Biochemist: The target is a bacterial TfoX N-terminal domain-containing protein, and the binder is a nanobody of 126 residues.

The target sequence is: MSASPEFVEYIKELFGSSLGALKGSKFFGGFAFKSGSKQFAMIMDNTLYFCVNDKTRPKYEALGMESFSYATQKRRVNVKKYYSAPEDLFEDNEKLIAWAKEAIESAYTGVERVA

The starting design is: QVQLVESGGGLVQPGGSLRLSCAASGFSGGSFSSYAMGWFRQAPGQGLEAVAAISAFSVGVYYADSVKGRFTISRDNSKNTLYLQMNSLRAEDTAVYYCAAGRVRRIRDIGEYDYWGQGTLVTVSS

This is the structural model for those sequences.
Amino acid sequence: MSASPEFVEYIKELFGSSLGALKGSKFFGGFAFKSGSKQFAMIMDNTLYFCVNDKTRPKYEALGMESFSYATQKRRVNVKKYYSAPEDLFEDNEKLIAWAKEAIESAYTGVERVA
Amino acid sequence: QVQLVESGGGLVQPGGSLRLSCAASGFSGGSFSSYAMGWFRQAPGQGLEAVAAISAFSVGVYYADSVKGRFTISRDNSKNTLYLQMNSLRAEDTAVYYCAAGRVRRIRDIGEYDYWGQGTLVTVSS
Repeated sequence: MSASPEFVEYIKELFGSSLGALKGSKFFGGFAFKSGSKQFAMIMDNTLYFCVNDKTRPKYEALGMESFSYATQKRRVNVKKYYSAPEDLFEDNEKLIAWAKEAIESAYTGVERVA
Repeated sequence: QVQLVESGGGLVQPGGSLRLSCAASGFSGGSFSSYAMGWFRQAPGQGLEAVAAISAFSVGVYYADSVKGRFTISRDNSKNTLYLQMNSLRAEDTAVYYCAAGRVRRIRDIGEYDYWGQGTLVTVSS
């Protein structure tokens, strides 16, 4: 299973009410989190991923975090919009919430990459 | 109903090693993996301090600066057991070591842990 119910509930509890009203839904065996109309996070393979933009991606990469990827018959596809959350965030919930708020902002300002 | 039982303490010379274990049972409302776990210690005449902690689902860890590089926390969710491997032990590591579990916001924060063991004594002396 890409997102166990227990792990999904754990992440929901960590986010709590600190991020405002959130919506969640299953997504091809994973779980997606939305703030308003934008998906800002997802759980795949019991790993939490945050949405990034061109401004925030470098700090994920500097910490050695990887983009979400999956294999096809021909090659590995990297989804540069989503990077795994650093493990250090899980030692302190205030840090996790700060990075999640940034991910929400990135989801809403992701159009800036295109412009 | 949650019970935490520490073992593995004892007398050891400086530079030696010990491995502490904490057997957990009696969780309701979630599996062992869904609880943060930690090791906390109290030296004679001192307050309780965090030594090491591991988050639910083992996604994050904390170590006190005084033990980084010498101690390793781990958990085996299939055996409901928390471990602390203590290497290069020093006299100042002498303390009663407690295992704790909880649903916590900061895994190092002692006051957020709901369940505590009885403690196991570690004495480091030449």

How does it sit on the target?

Structural biologist: Every structure and binding change here comes from computation, not observation. Numbering runs sequentially along each chain, not by an antibody scheme.

In the binder's CDR2, Phe57 rests against target Glu6, Phe7 and Tyr10, Ala56 against Tyr10, and Val59 against Phe90, all in target helices. Ser31 of CDR1 hydrogen-bonds to target Glu6. In CDR3, Arg103 and Arg106 form salt bridges with target Glu13 and Asp92, while Arg105 and Ile107 make backbone-to-backbone hydrogen bonds with target Asn93 and Glu91, respectively.

Biochemist: Call the best design so far the template, and build each candidate from it. Does replacing binder Ser34 with Arg reduce binding?

Structural biologist: No, it increases predicted binding, and this candidate becomes the template. The serine, in CDR1, has no consistent partner. Arginine is long and positively charged, and it forms a salt bridge with target Glu13, which probably explains the gain.

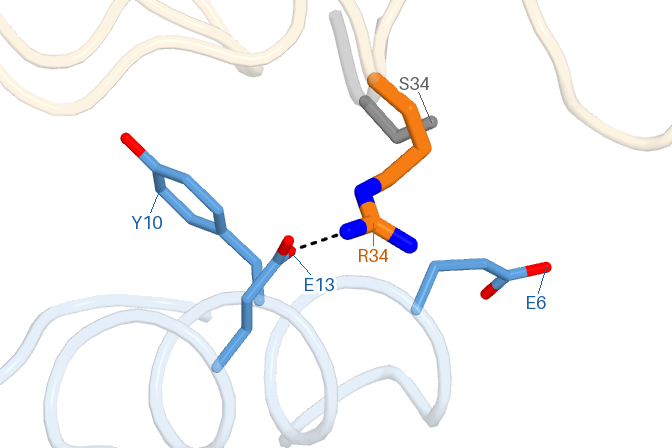
Binder Ser34 to Arg, with the old side chain in gray, the new one in orange, and target Glu6, Tyr10 and Glu13 in blue. Dashes in these pictures mark polar contacts in a single prediction; the description keeps to bonds found in a majority of the models.

Biochemist: Does Ile107 to Leu, in CDR3, compromise recognition of the target?

Structural biologist: No, modelled recognition improves, so Leu107 joins Arg34 in the template. Both residues lie against target Glu91 and make the same backbone hydrogen bond, so the contacts don't explain the difference. Leucine branches farther from the backbone and may fit more comfortably.

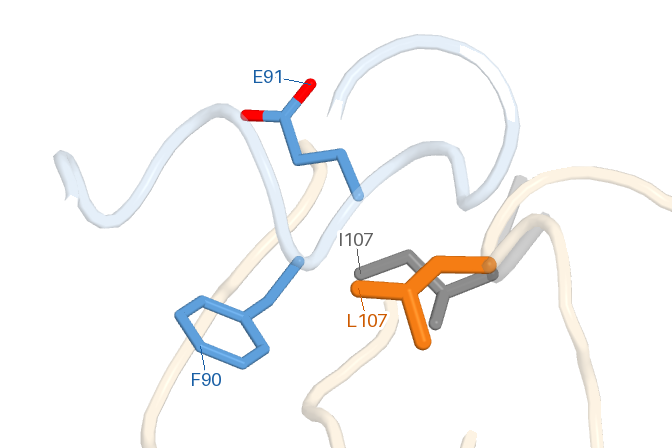
Binder Ile107 to Leu, beside target Phe90 and Glu91.

Biochemist: Is the Leu107 to Phe candidate a stronger binder than the template?

Structural biologist: No, it is predicted to be much weaker. Phenylalanine keeps leucine's interactions with target Glu91 and even adds contact with target Phe90. The large, rigid ring may be hard to accommodate, but the contacts themselves show no cause.

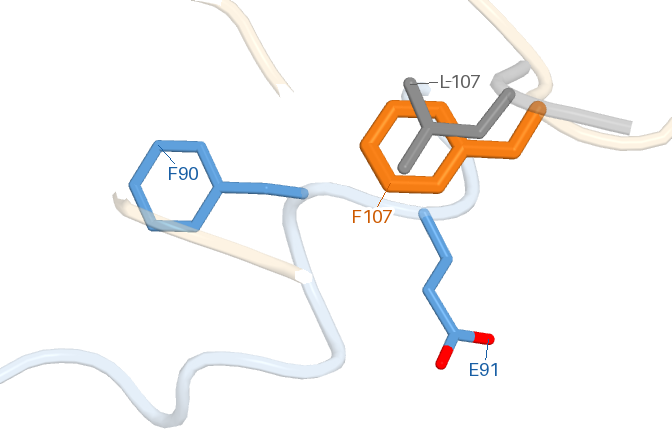
Binder Leu107 to Phe, beside target Phe90 and Glu91.

Biochemist: Does Leu107 to Lys reduce binding?

Structural biologist: Yes, computed binding falls sharply. Leucine sits against target Glu91, whereas the lysine candidate cannot be placed reliably. A positive charge near glutamate sounds attractive, but this position seems to prefer a medium-sized aliphatic group.

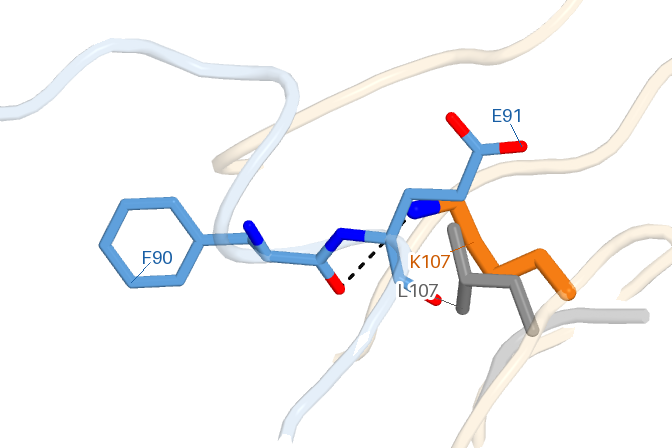
Binder Leu107 to Lys, with target Phe90 and Glu91.

Biochemist: In CDR2, does Val59 to Leu compromise recognition?

Structural biologist: No, predicted recognition is essentially unaffected, and the template keeps valine. Here valine touches target Phe7 and Phe90, and the longer leucine also reaches Tyr10. Either hydrophobic side chain appears to suit this aromatic patch, with no clear reward for the extra reach.

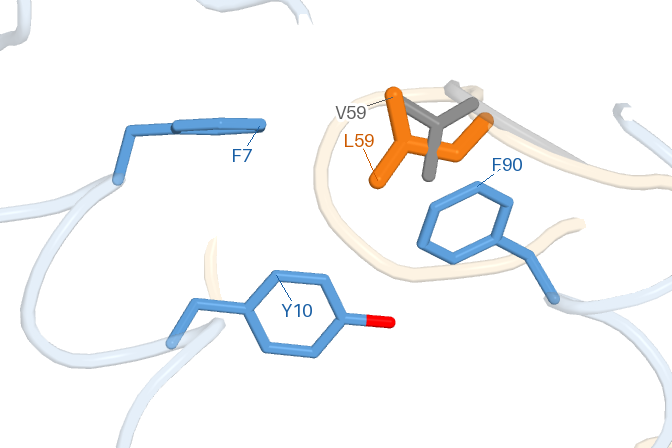
Binder Val59 to Leu, among target Phe7, Tyr10 and Phe90.

Biochemist: Does Phe57 to Met, in the same loop, make a stronger binder?

Structural biologist: No, a far weaker one in the predictions. The phenylalanine ring meets target Glu6, Phe7 and Tyr10, and with methionine no convincing arrangement emerges. A flexible chain, though hydrophobic, probably cannot stand in for a broad ring against aromatic neighbours.

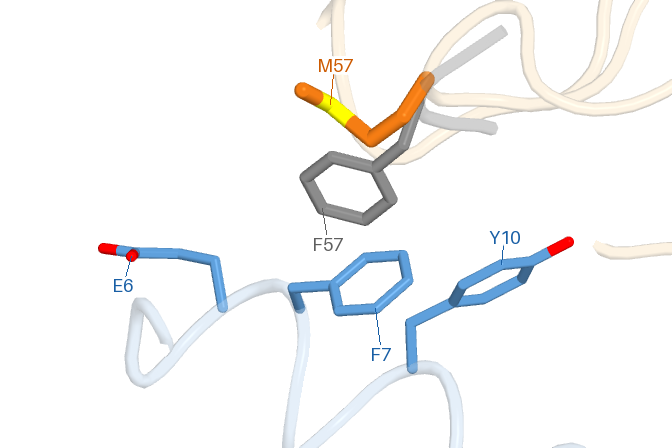
Binder Phe57 to Met, laid onto the template's pose, with target Glu6, Phe7 and Tyr10.

Biochemist: Back in CDR1, does Arg34 to Asn reduce binding?

Structural biologist: Yes, it reduces modelled binding. The salt bridge to target Glu13 disappears, and asparagine only grazes target Glu6. That fits the idea that arginine contributes through length and charge, since asparagine is shorter and neutral.

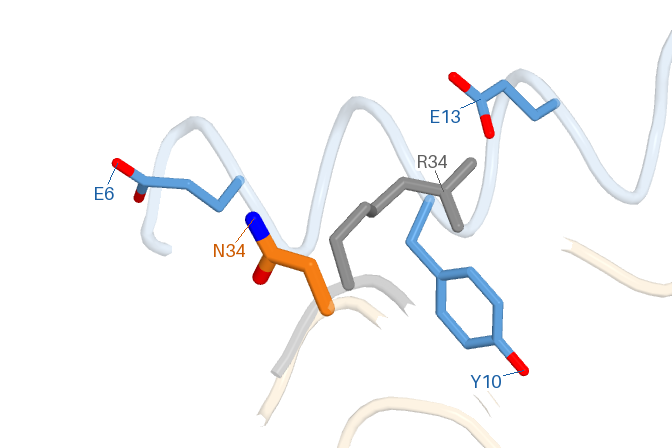
Binder Arg34 to Asn, near target Glu6, Tyr10 and Glu13.

Biochemist: Does Ser55 to Tyr, in CDR2, compromise recognition?

Structural biologist: Yes, predicted recognition is badly compromised. Serine only brushes target Tyr10 and Phe90, yet the tyrosine candidate has no dependable placement. Light contact need not mean spare room, and a bulky ring may crowd the interface or distort the loop.

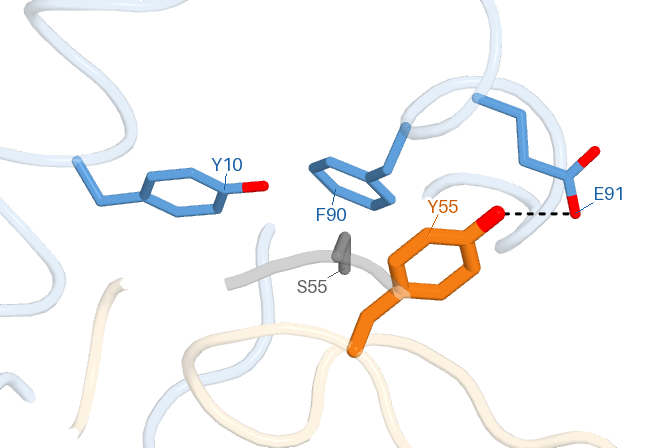
Binder Ser55 to Tyr, with target Tyr10, Phe90 and Glu91.

Biochemist: Is the candidate with Gly60 to Ala, also in CDR2, stronger than the template?

Structural biologist: Yes, it is predicted to be stronger, and Ala60 is carried forward. Glycine scarcely meets target Glu87 and Phe90, while alanine settles against Phe90. Binder Val59 also trades its contact with target Phe7 for one with Glu87. The added methyl plausibly fills a small gap, and may steady the loop too.

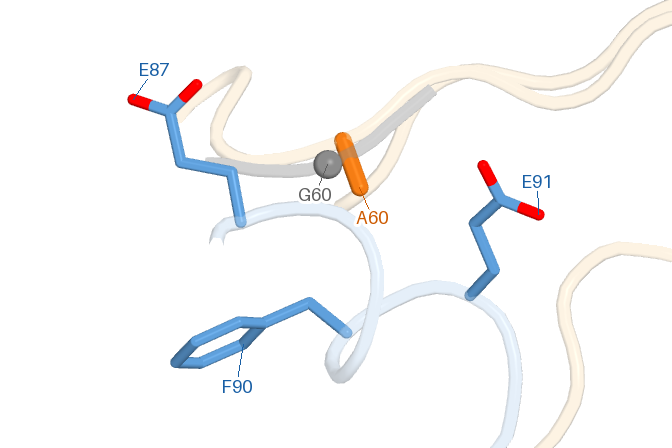
Binder Gly60 to Ala, beside target Glu87, Phe90 and Glu91.

Biochemist: Does the CDR1 replacement Ser33 to Arg reduce binding?

Structural biologist: No, computed binding holds about level, so Ser33 stays. Serine has no lasting contact, whereas arginine lies along target Glu6 and forms a salt bridge with it. Binder Arg34 gains contact with Glu6 as well. Perhaps the cost of shedding water and ordering a long side chain cancels the attraction.

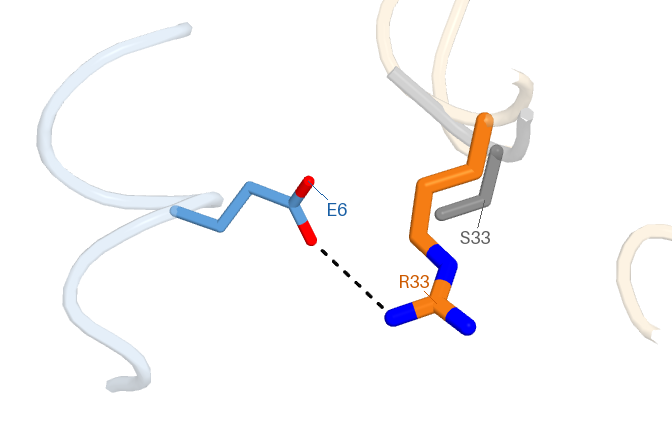
Binder Ser33 to Arg, with target Glu6.

Biochemist: Does Ala56 to Tyr, in CDR2, compromise recognition?

Structural biologist: Yes, severely, according to the predictions. Alanine's methyl rests on target Tyr10, and with tyrosine the binding arrangement becomes uncertain. The loop probably approaches that helix too closely to admit a ring here.

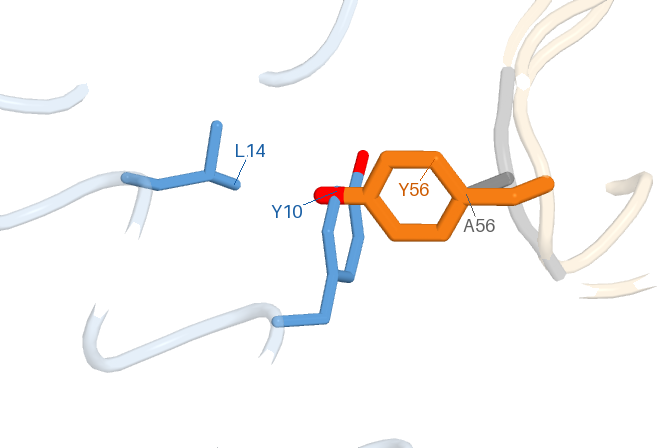
Binder Ala56 to Tyr, laid onto the template's pose, with target Tyr10 and Leu14.

Biochemist: Does Ala60 to Val give a stronger binder?

Structural biologist: No, it is expected to be much weaker. Alanine fits against target Phe90, but valine yields no trustworthy complex. With glycine also less favored, I infer that there is room for a methyl but not a branched side chain.

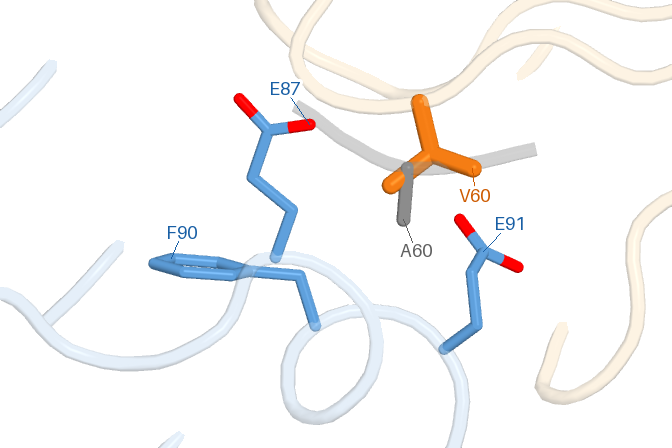
Binder Ala60 to Val, beside target Glu87, Phe90 and Glu91.

Biochemist: Does binder Ala56 to Leu reduce binding?

Structural biologist: Yes, predicted binding drops steeply. Where alanine nestles against target Tyr10, leucine leaves the nanobody without a well-defined position. An aliphatic and an aromatic replacement both fare badly, which points to size as the problem.

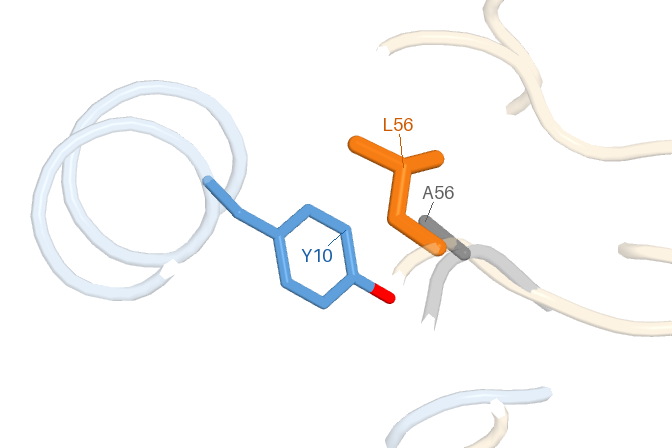
Binder Ala56 to Leu, next to target Tyr10.

Biochemist: Is recognition compromised by binder Phe57 to Asn?

Structural biologist: Yes, modelled recognition suffers greatly, and no reliable complex emerges. A small polar amide presumably cannot cover target Glu6, Phe7 and Tyr10 as the ring does. Together with methionine, this suggests that the ring's shape matters as well as its hydrophobicity.

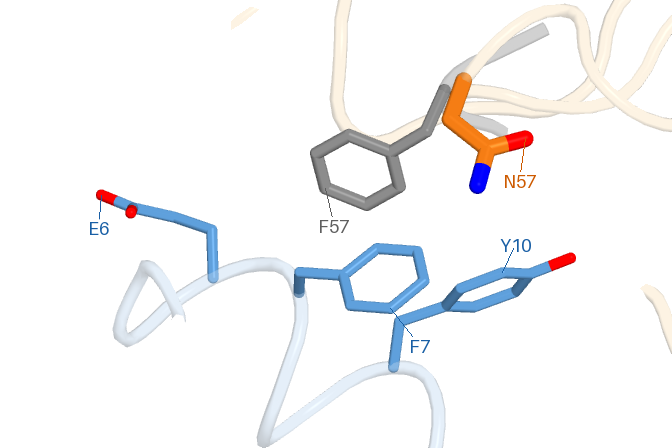
Binder Phe57 to Asn, laid onto the template's pose, with target Glu6, Phe7 and Tyr10.

Biochemist: Is the Ser55 to Leu candidate a stronger binder?

Structural biologist: No, it is computed to be far weaker. In this template, serine just skims target Tyr10. Leucine reaches target Phe90, but binder Ala60 shifts from Phe90 to target Glu87, and binder Val59 from Glu87 to target Phe7. In CDR3, Leu107 gains a backbone hydrogen bond to target Glu91, while Arg105 loses its backbone bond with target Asn93. The added bulk seems to unsettle the fit of both loops.

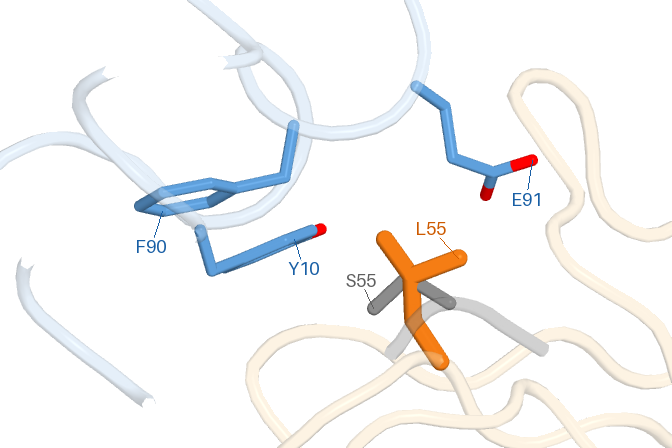
Binder Ser55 to Leu, with target Tyr10, Phe90 and Glu91.

Biochemist: Does binder Arg34 to Lys reduce binding?

Structural biologist: Yes, it lowers predicted binding. The template's arginine leans on target Tyr10 and bridges to Glu13, while lysine touches target Glu6 instead. Charge alone appears insufficient. Arginine's longer reach and flat guanidinium group probably let it serve both partners.

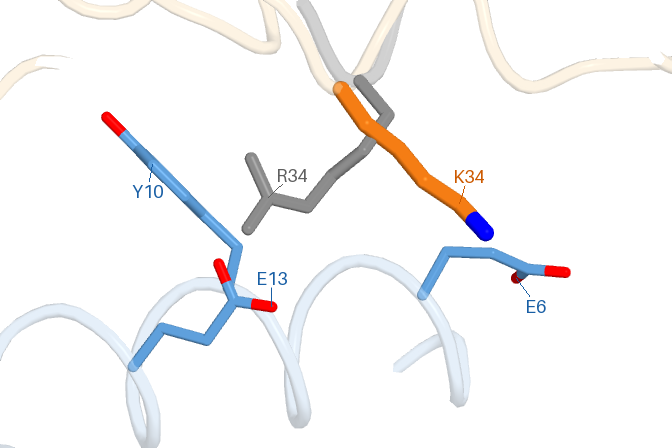
Binder Arg34 to Lys, near target Glu6, Tyr10 and Glu13.

Biochemist: Does Arg34 to Tyr compromise recognition?

Structural biologist: Yes, the predicted loss is large. Tyrosine gives up the contacts with target Tyr10 and Glu13 and hardly reaches Glu6. Binder Arg106 gains a salt bridge with target Glu94, but that apparently cannot compensate for having a neutral ring in place of Arg34.

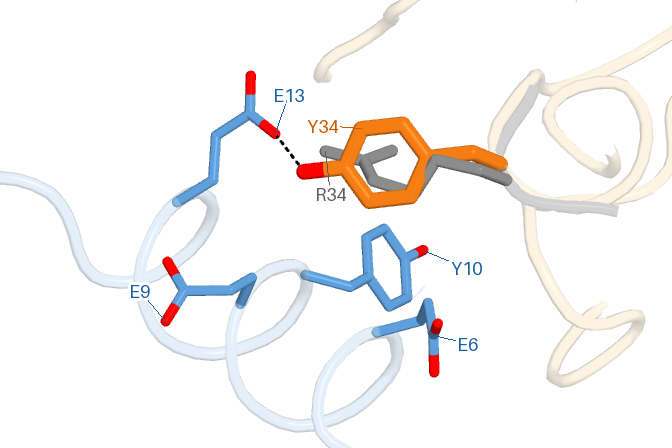
Binder Arg34 to Tyr, with target Glu6, Glu9, Tyr10 and Glu13.

Biochemist: Which design comes out best overall?

Structural biologist: The one combining Ser34 to Arg, Ile107 to Leu and Gly60 to Ala. It is predicted to bind far better than the start, with moderate confidence in its modelled interface.

Its sequence is: QVQLVESGGGLVQPGGSLRLSCAASGFSGGSFSRYAMGWFRQAPGQGLEAVAAISAFSVAVYYADSVKGRFTISRDNSKNTLYLQMNSLRAEDTAVYYCAAGRVRRLRDIGEYDYWGQGTLVTVSS

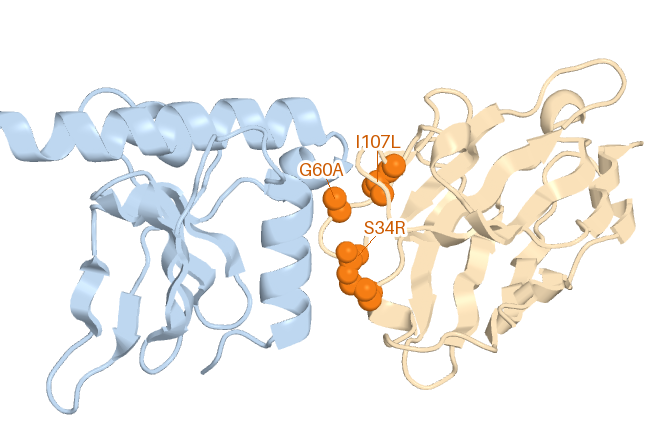
The whole final complex, with the target in pale blue, the binder in pale orange, and side chains that differ from the start as orange spheres.

Biochemist: So what does this target want from a binder?

Structural biologist: The predictions favor a close fit to its aromatic residues, with arginines meeting nearby acidic ones. That means arginine at binder position 34 for target Glu13 and Tyr10, phenylalanine at 57 for target Glu6, Phe7 and Tyr10, and alanines at 56 and 60 for target Tyr10 and Phe90. A small serine is preferred at binder position 55, while 59 accepts valine or leucine.

In CDR3, leucine is the best residue tried at 107, against target Glu91. Binder Arg103 and Arg106 pair with target Glu13 and Asp92, and binder Arg105 hydrogen-bonds to the backbones of target Leu14 and Asn93, though no replacement tests those arginines.

The predictions argue against extra bulk at binder positions 55, 56 and 60, against losing Phe57 or Arg34, and against phenylalanine or lysine at 107. They favor side chains matched to the available space, and an added contact, even a salt bridge, does not always improve computed binding.